The target was a DUF192 domain-containing protein from an Alphaproteobacteria bacterium. Its binding site lay mostly in loops, with some helical residues, and mixed hydrophobic side chains with polar and charged ones.

Target sequence: MRIFVIVFFLFWGTAQATELTIGDKASFDVEIAKSDEELKKGLMFVKEMPEFSGMLFDFRRFEGQGVAMWMKNTYIPLDMLFLDCDMEIVSVYENAEPLSLTRIESKRDFCYVLEFNGGKARELGLSVGDKAVLRAKK

The starting design was an 89-residue minibinder: MSEKKKFMIALLLTIVDAFEAVFKAALEEGKSYEELEEEFKGLKKIFRGVIKEAYKQGKLTKEQYKQALESLDDIAKYLLKKYEKILSQ

Predicted structure:
């Protein structure tokens, strides 16, 4: 029997999982995007994600530059949290539309974006001012 | 979401599944990067035809047609790059 596990990992990846918690409201398993390639690819081509999985975009080296998000090549709806350098939510964008090329910006300065399944921010009651804590899983 | 956008998403997911199947088979069979690249060239040609026919049947707007063609190329490029990384390990 041929092994099918490789196909699953090729779409979600086998990247090291990190836990991101937001008070007692949420716990996400996240991949972290840091390189230009990772930041550009994001969640493109993903067919589905586990309910509490996401991607944390580390834009710290672009601080003070105009960074915008989009849904190019993105097939599932996403919620987006814009986080400042202290990991506090400064803006929430809900249910970004699949395949939209509209640029999504924050008027507030930010260092990170957390993307996850659309609708979860409302379901979990996430709001501006909530603080995320990041910790590696070993 | 519009019916045409729902159709476009379903079509692109089908395309991803097809490219993934060819990718998986290539890994299992130990194919070279060049062998997979040639298979992907053939698969891209097939799906360009499928996308063009969907547009001719009014299932895609002109903008969606162009975006689907670009997405097709992007899917192939992404998987070829991934294969190259696997082979280099």
């Amino acid at each position: 029997m041929r092994i099918f596990v490789i196909v699953f990992f090729l779409f979600w990846g086998t990247a090291q999982a990190t836990e991101l918690t937001i008070g007692d409201k949420a716990s996400f398993d996240v991949e972290i995007a840091k390189s230009d390639e990772e930041l550009k690819k994001g969640l493109m081509f993903v067919k589905e994600m586990p309910e509490f999985s996401g991607m944390l975009f580390d834009f710290r080296r672009f601080e003070g530059q105009g960074v915008a998000m989009w849904m190019k090549n993105t097939y599932i709806p996403l919620d987006m949290l814009f986080l400042d350098c202290d990991m506090e939510i400064v803006s929430v964008y809900e249910n970004a539309e699949p395949l939209s090329l509209t640029r999504i910006e924050s008027k507030r300065d930010f260092c990170y974006v957390l993307e996850f399944n659309g609708g979860k921010a409302r379901e979990l009651g996430l709001s501006v001012g909530d603080k995320a804590v990041l910790r590696a899983k070993k | 979401m519009s019916e045409k956008k729902k159709f476009m998403i379903a079509l692109l997911l089908t395309i991803v599944d097809a490219f993934e199947a060819v990718f998986k088979a290539a890994l299992e069979e130990g194919k070279s990067y060049e062998e997979l690249e040639e298979e992907f060239k053939g698969l891209k040609k097939i799906f360009r035809g499928v996308i063009k026919e969907a547009y001719k049947q009014g299932k895609l707007t002109k903008e969606q047609y162009k975006q689907a063609l670009e997405s097709l190329d992007d899917i192939a490029k992404y998987l070829l790059k991934k294969y190259e990384k696997i082979l280099s390990q």

The binder met the site through helices 1 and 3. Helix 1 lay against the target's K47, Y75 and E97 to L99, while helix 3 ran from L99 past K72, N73 and F45 to K41 and E37. All structures and outcomes described here were computed, and none was measured experimentally. Each trial was made from the running best and compared with it.

## Trial 1: S71→R

With S71→R applied, predicted binding was greatly reduced. The binder's S71, in helix 3, had hydrogen-bonded to the target's N73, but the arginine variant could not be placed reliably on the target. A long, charged side chain was probably too much for the space the serine had occupied. The starting design was retained.

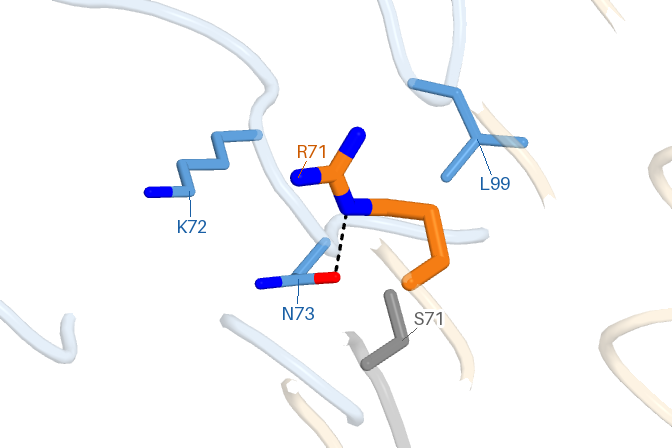
S71→R near the target's K72, N73 and L99, with the old side chain gray, the new one orange and target residues blue. Each close-up shows one of several predicted models, with close polar atoms joined by dashes; the discussion ignores those that don't recur across predictions.

## Trial 2: F23→M/D74→Y

For F23→M/D74→Y, the prediction flagged a large loss of affinity. The binder's F23, in helix 1, had made no lasting target contact, whereas D74 in helix 3 had rested against the target's F45 and hydrogen-bonded to N73. No trustworthy arrangement of the complex emerged. Tyrosine may have crowded the interface, or methionine may have disturbed the binder's own packing, and neither was kept.

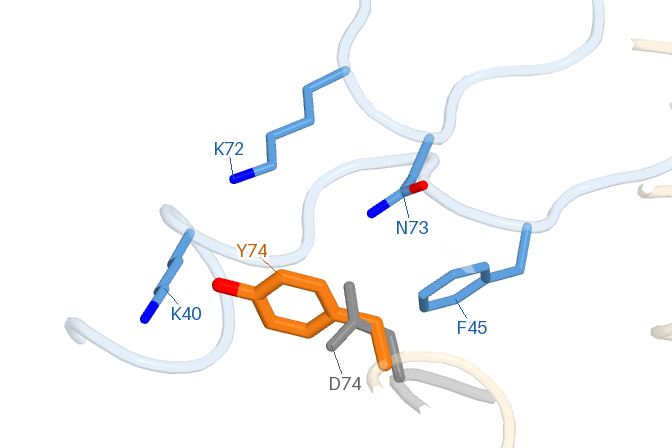
D74→Y near the target's K40, F45, K72 and N73.

## Trial 3: E70→W

Provided E70→W was present, the binder's hold was expected to loosen. E70 in helix 3 had formed a salt bridge with the target's K72. Tryptophan removed that charge pairing and found no stable contact of its own, which plausibly explained the decline. The binder's V16 also lost touch with the target's K47, and the mutation was dropped.

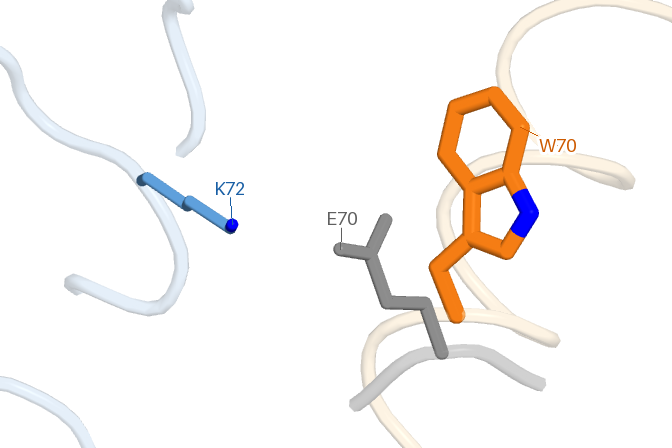
E70→W beside the target's K72.

## Trial 4: I75→L/K82→E

With I75→L/K82→E applied in helix 3, predicted binding was enhanced. Leucine lay against the target's F45, as isoleucine had. K82 had only grazed the target's L10 and F11, and its replacement brought a negative charge close to the target's E37. The binder also lost the contact of I9 with the target's L99 and the hydrogen bond from Y78 to the target's K41. These contacts did not explain the gain, and neither mutation could be credited alone. The pair became part of the running best.

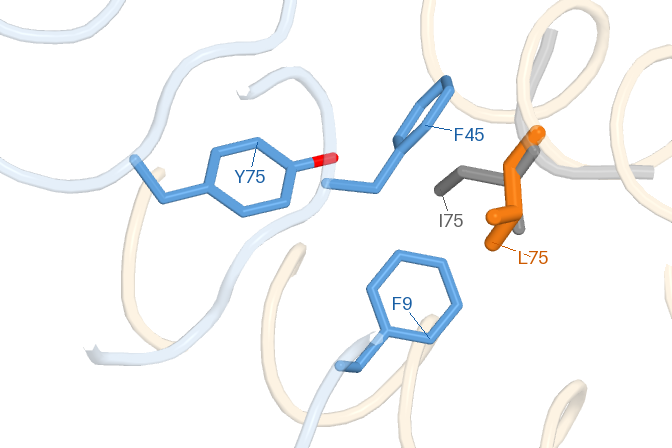
I75→L among the target's F9, F45 and Y75.

## Trial 5: V16→W

The prediction for V16→W pointed to a loss of affinity. In helix 1, valine had sat against the target's K47 and Y75. Tryptophan kept K47 and reached F11 and F45, but gave up Y75. Elsewhere, the binder's E20, K24 and Q67 gained contact with the target's F11, V7 and L101, respectively, and E82 no longer lay near E37. These apparent benefits may have mattered less than a close fit against Y75. Valine was retained.

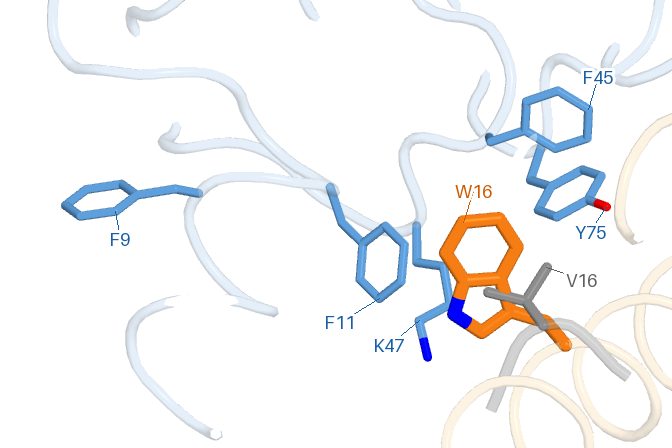
V16→W among the target's F9, F11, F45, K47 and Y75.

## Trial 6: S71→T

With S71→T present, the modelled hold on the target loosened greatly. Threonine preserved the hydrogen bond to the target's N73 and added contact with Y75. However, the salt bridges from the binder's E70 to K72 and from its K81 to E37 both disappeared. In this background, the extra methyl group may have unsettled helix 3, and the mutation was not adopted.

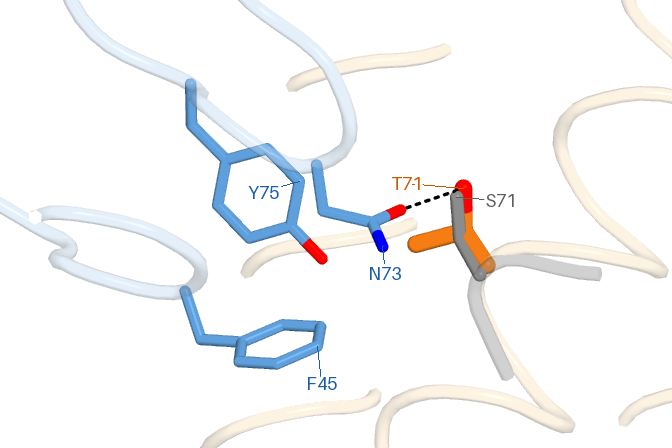
S71→T near the target's F45, N73 and Y75.

## Trial 7: L27→P/Q67→R

Once L27→P/Q67→R was applied, predicted binding was reduced. L27 in helix 1 had touched the target's R2, a contact that proline did not sustain. In helix 3, arginine exchanged the hydrogen bond from Q67 to the backbone of the target's L99 for contact with L101. The binder's S71 gained a hydrogen bond to Y75. Either the lost contacts or proline's tendency to break helices could have been responsible, and both mutations were discarded.

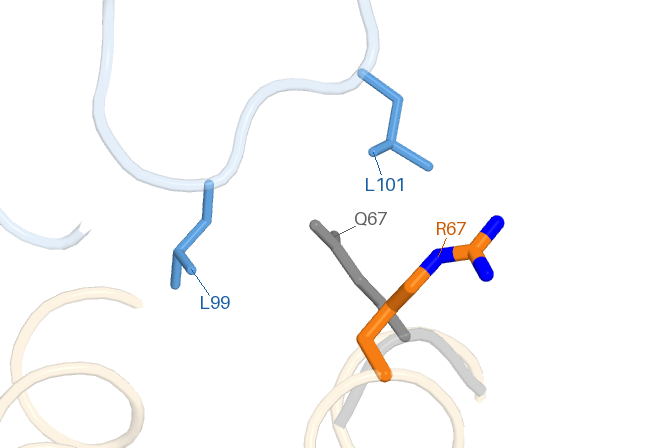
Q67→R beside the target's L99 and L101.

## Trial 8: V16→T

For V16→T, the prediction indicated a gain in affinity. Threonine, similar to valine in size and branching, kept the contacts with the target's K47 and Y75 and added a hydrogen bond to Y75. The binder's Y78 also recovered its hydrogen bond to K41. The new hydroxyl seemed to supply a polar partner for the tyrosine without spoiling the fit. This design became the running best.

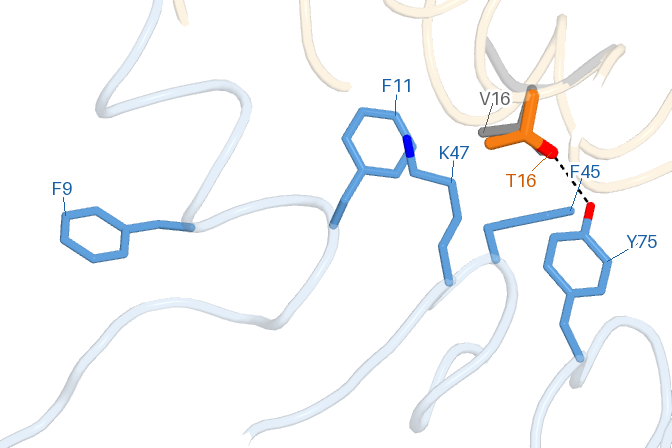
V16→T among the target's F9, F11, F45, K47 and Y75.

## Trial 9: K5→E/E82→D

Provided K5→E/E82→D was present, the hold was expected to loosen greatly. K5 in helix 1 had formed a salt bridge with the target's E97 and a hydrogen bond to the backbone of P98. Glutamate lost both and set like charges side by side. In helix 3, D82 traded proximity to E37 for a salt bridge with K41, but the binder shifted on the target and Y78 lost its hydrogen bond to K41. The charge reversal was the likelier cause, although it was not tested alone. The pair was rejected.

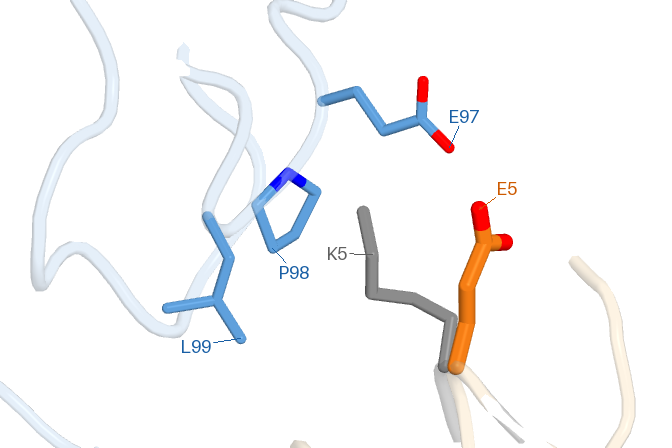
K5→E near the target's E97, P98 and L99.

## Trial 10: K24→V

With K24→V applied, predicted binding was essentially maintained. The lysine in helix 1 had leaned against the target's I3, and valine touched both I3 and V7. Extra hydrophobic contact in this region appeared to add little, so the running best kept its lysine.

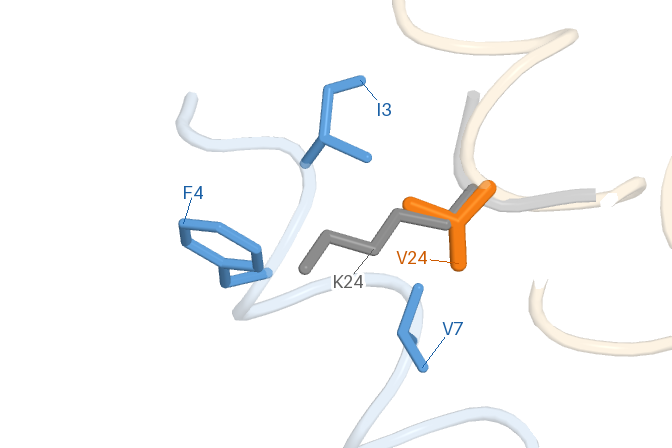
K24→V near the target's I3, F4 and V7.

## Trial 11: D74→N/K81→I

The prediction for D74→N/K81→I flagged a large loss of affinity. Both mutations removed a charge from helix 3. N74 rested against the target's F45 without the aspartate's hydrogen bond to N73, and I81 only brushed the target's E37, with which lysine had formed a salt bridge. The binder's Y78 also lost its hydrogen bond to K41. The combined loss of polar contacts probably accounted for the result, and neither mutation was kept.

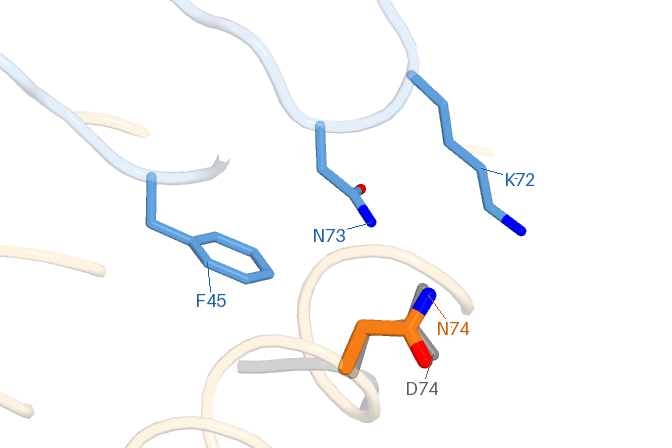
D74→N near the target's F45, K72 and N73.

## Trial 12: L13→M/T16→V

With L13→M/T16→V present in helix 1, the modelled hold stayed about the same. Both positions still met the target's K47 and Y75, although valine could not hydrogen-bond to Y75. The binder's Y78 lost its bond to K41, while D74 gained a salt bridge with K72. That bridge, or the flexible methionine, may have offset the losses. The running best was unchanged.

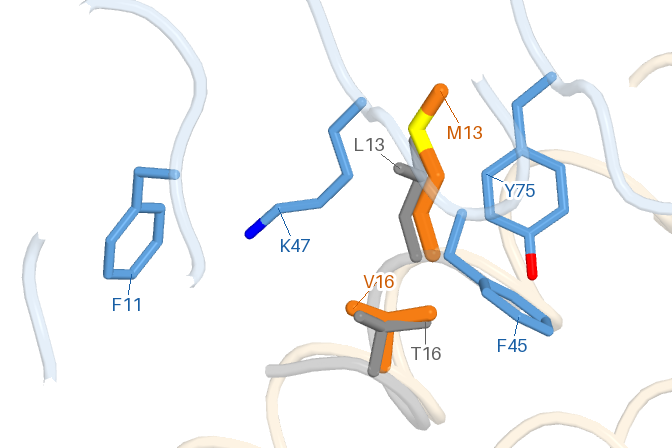
L13→M/T16→V near the target's F11, F45, K47 and Y75.

## Trial 13: L75→P

Once L75→P was applied, predicted binding was greatly reduced. Proline still touched the target's F45, but the binder settled in a different position. Its Y78 gained contact with the target's M44, while T16 lost its packing against K47 and Y75, and E70 lost its salt bridge with K72. Proline lacks a backbone amide hydrogen and probably distorted helix 3, so that the effect spread across the interface. Leucine was retained.

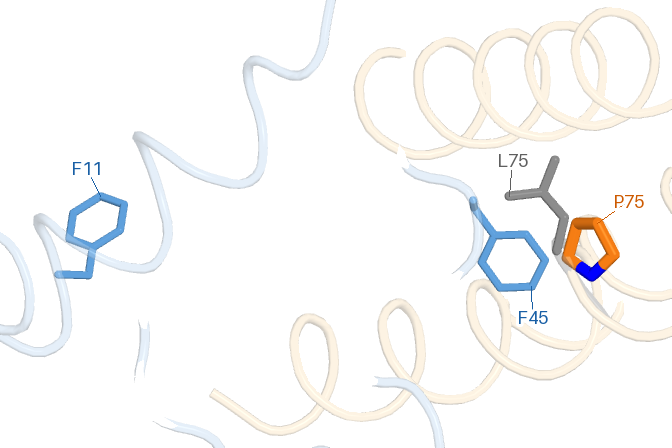
L75→P near the target's F11 and F45.

## Trial 14: L12→W/E20→I

For L12→W/E20→I, the prediction pointed to a large loss of affinity. In helix 1, L12 had nestled against the target's Y75 and L99, and E20 had touched F11 and formed a salt bridge with K47. The variant's placement on the target was too uncertain to interpret. Excess bulk at position 12, the missing charge at position 20, or both could have been responsible. The pair was dropped.

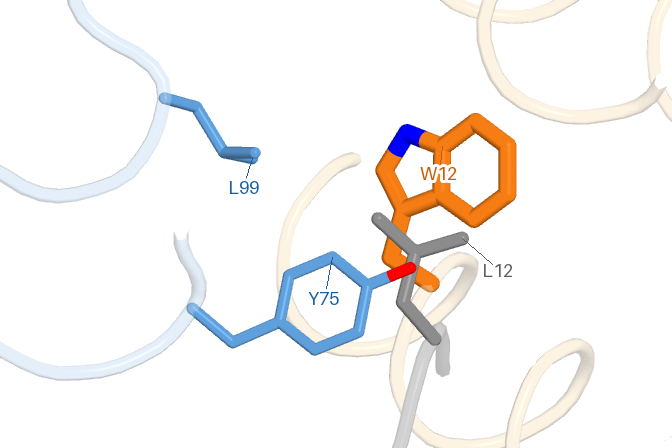
L12→W beside the target's Y75 and L99.

## Trial 15: D74→S

Provided D74→S was present, the hold was expected to loosen. Like asparagine earlier, serine lay against the target's F45 and lacked the hydrogen bond to N73. This single mutation suggested that the aspartate's carboxylate was useful in itself, and that a neutral polar group was a poor substitute. D74 stayed in place.

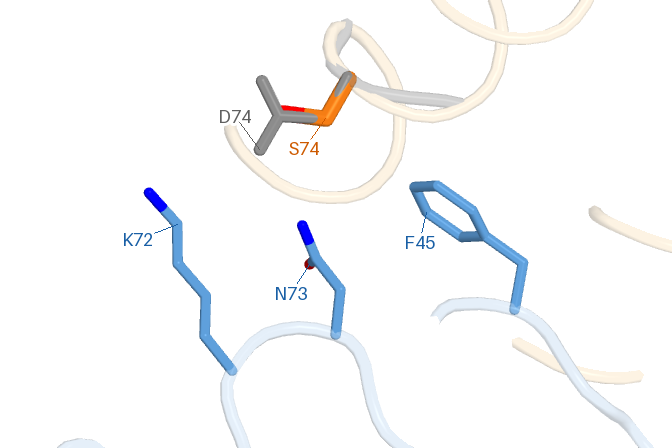
D74→S near the target's F45, K72 and N73.

## Trial 16: L12→I/Y78→V

With L12→I/Y78→V applied, predicted binding fell sharply. I12 kept the contacts with the target's Y75 and L99. In helix 3, V78 still touched K41 and F45, but lacked the tyrosine's hydrogen bonds to K41 and the backbone of L10. The binder's D74 and E82 gained salt bridges with K72 and K41, respectively, while its I9 lost contact with P98 and its K85 lost the bridge to E37. Removing the large aromatic side chain was a plausible cause, though not an isolated one. Neither mutation was adopted.

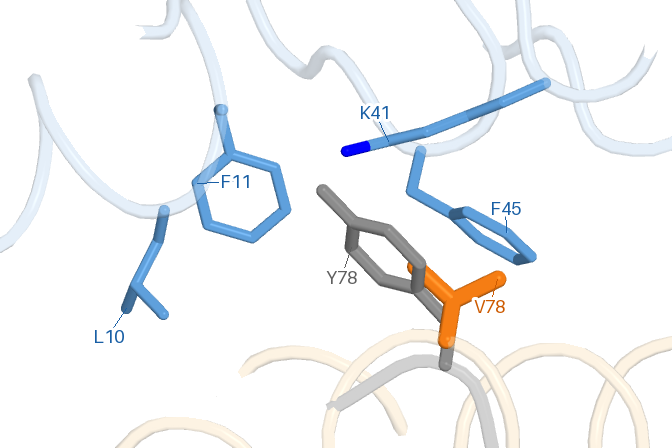
Y78→V among the target's L10, F11, K41 and F45.

## Trial 17: L13→I/S71→T

The prediction for L13→I/S71→T indicated a gain in affinity. I13 preserved the contacts with the target's K47 and Y75, while T71 kept the hydrogen bond to N73 and also pressed against N73 and Y75. S71→T had fared very poorly in trial 6, but it was now accompanied by I13 and T16, and the salt bridges lost then were not lost here. All three side chains met Y75, so their fit may have been interdependent. Both mutations entered the running best.

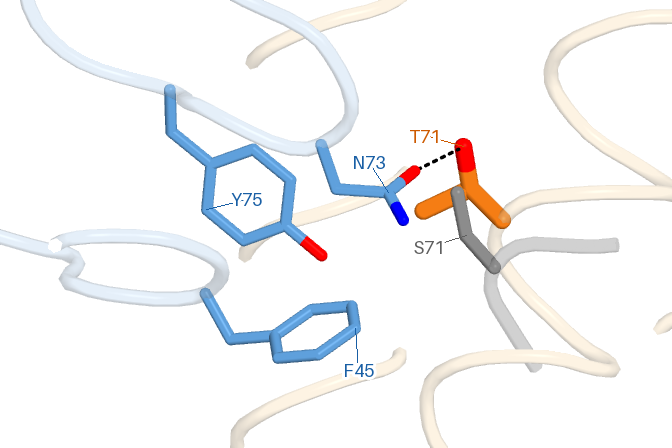
S71→T, made together with L13→I, near the target's F45, N73 and Y75.

## Trial 18: T16→V

With T16→V present, the modelled hold loosened greatly. Valine still touched the target's K47 and Y75, but the hydrogen bond to Y75 was gone, and the binder's I13 lost contact with that ring. The same reversion had been tolerated alongside M13 and S71 in trial 12, so the importance of the hydroxyl appeared to depend on its neighbors. Threonine was retained.

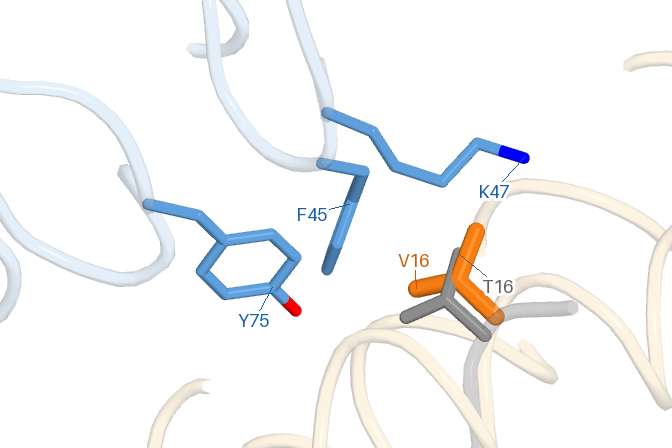
T16→V near the target's F45, K47 and Y75.

## The final design and the target's preferences

The best design overall came from trial 17 and carried L13→I/V16→T/S71→T/I75→L/K82→E. It was predicted to bind far better than the starting design, and its interface was modelled with confidence.

Final sequence: MSEKKKFMIALLITITDAFEAVFKAALEEGKSYEELEEEFKGLKKIFRGVIKEAYKQGKLTKEQYKQALETLDDLAKYLLKEYEKILSQ

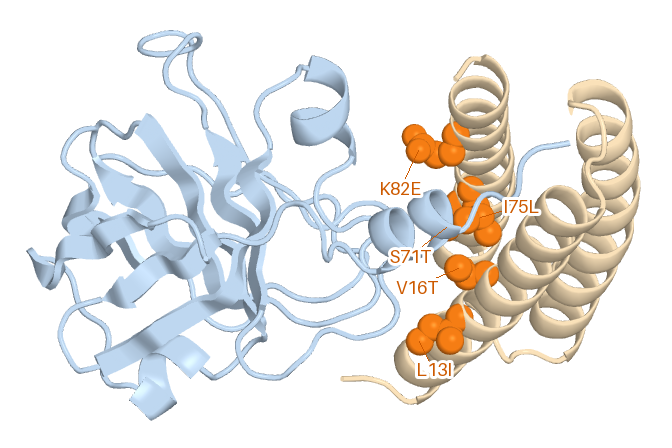
The final complex, with the target pale blue, the binder pale orange and side chains that differ from the start shown as orange spheres.

The predictions favored closely fitting side chains around the target's Y75: aliphatic residues at binder positions 12 and 13, a hydrogen-bonding threonine at 16, and a small hydroxyl-bearing residue at 71, where threonine succeeded only in the design that also held I13 and T16. The target's F45 was met by the binder's L75 and aromatic Y78, and its P98 and L99 by I9 and M8, respectively.

Around these contacts, the favored designs largely complemented the target's charges. The binder's K5 paired with E97, D17 and E20 with K47, E70 with K72, and K85 with E37, although E82 was tolerated near E37. The binder's D74 hydrogen-bonded to N73, and Q67 to the backbone of L99. Several of these positions were changed only in pairs or not at all, so their individual weight remained uncertain.

The predictions disfavored bulky replacements at positions 16, 70 and 71, loss of the carboxylate at 74, and designs with proline in the contacting helices or an acidic residue facing E97. Added contacts were not enough in themselves, and the favored designs were those that preserved the polar pairings while refining the fit around the target's Y75.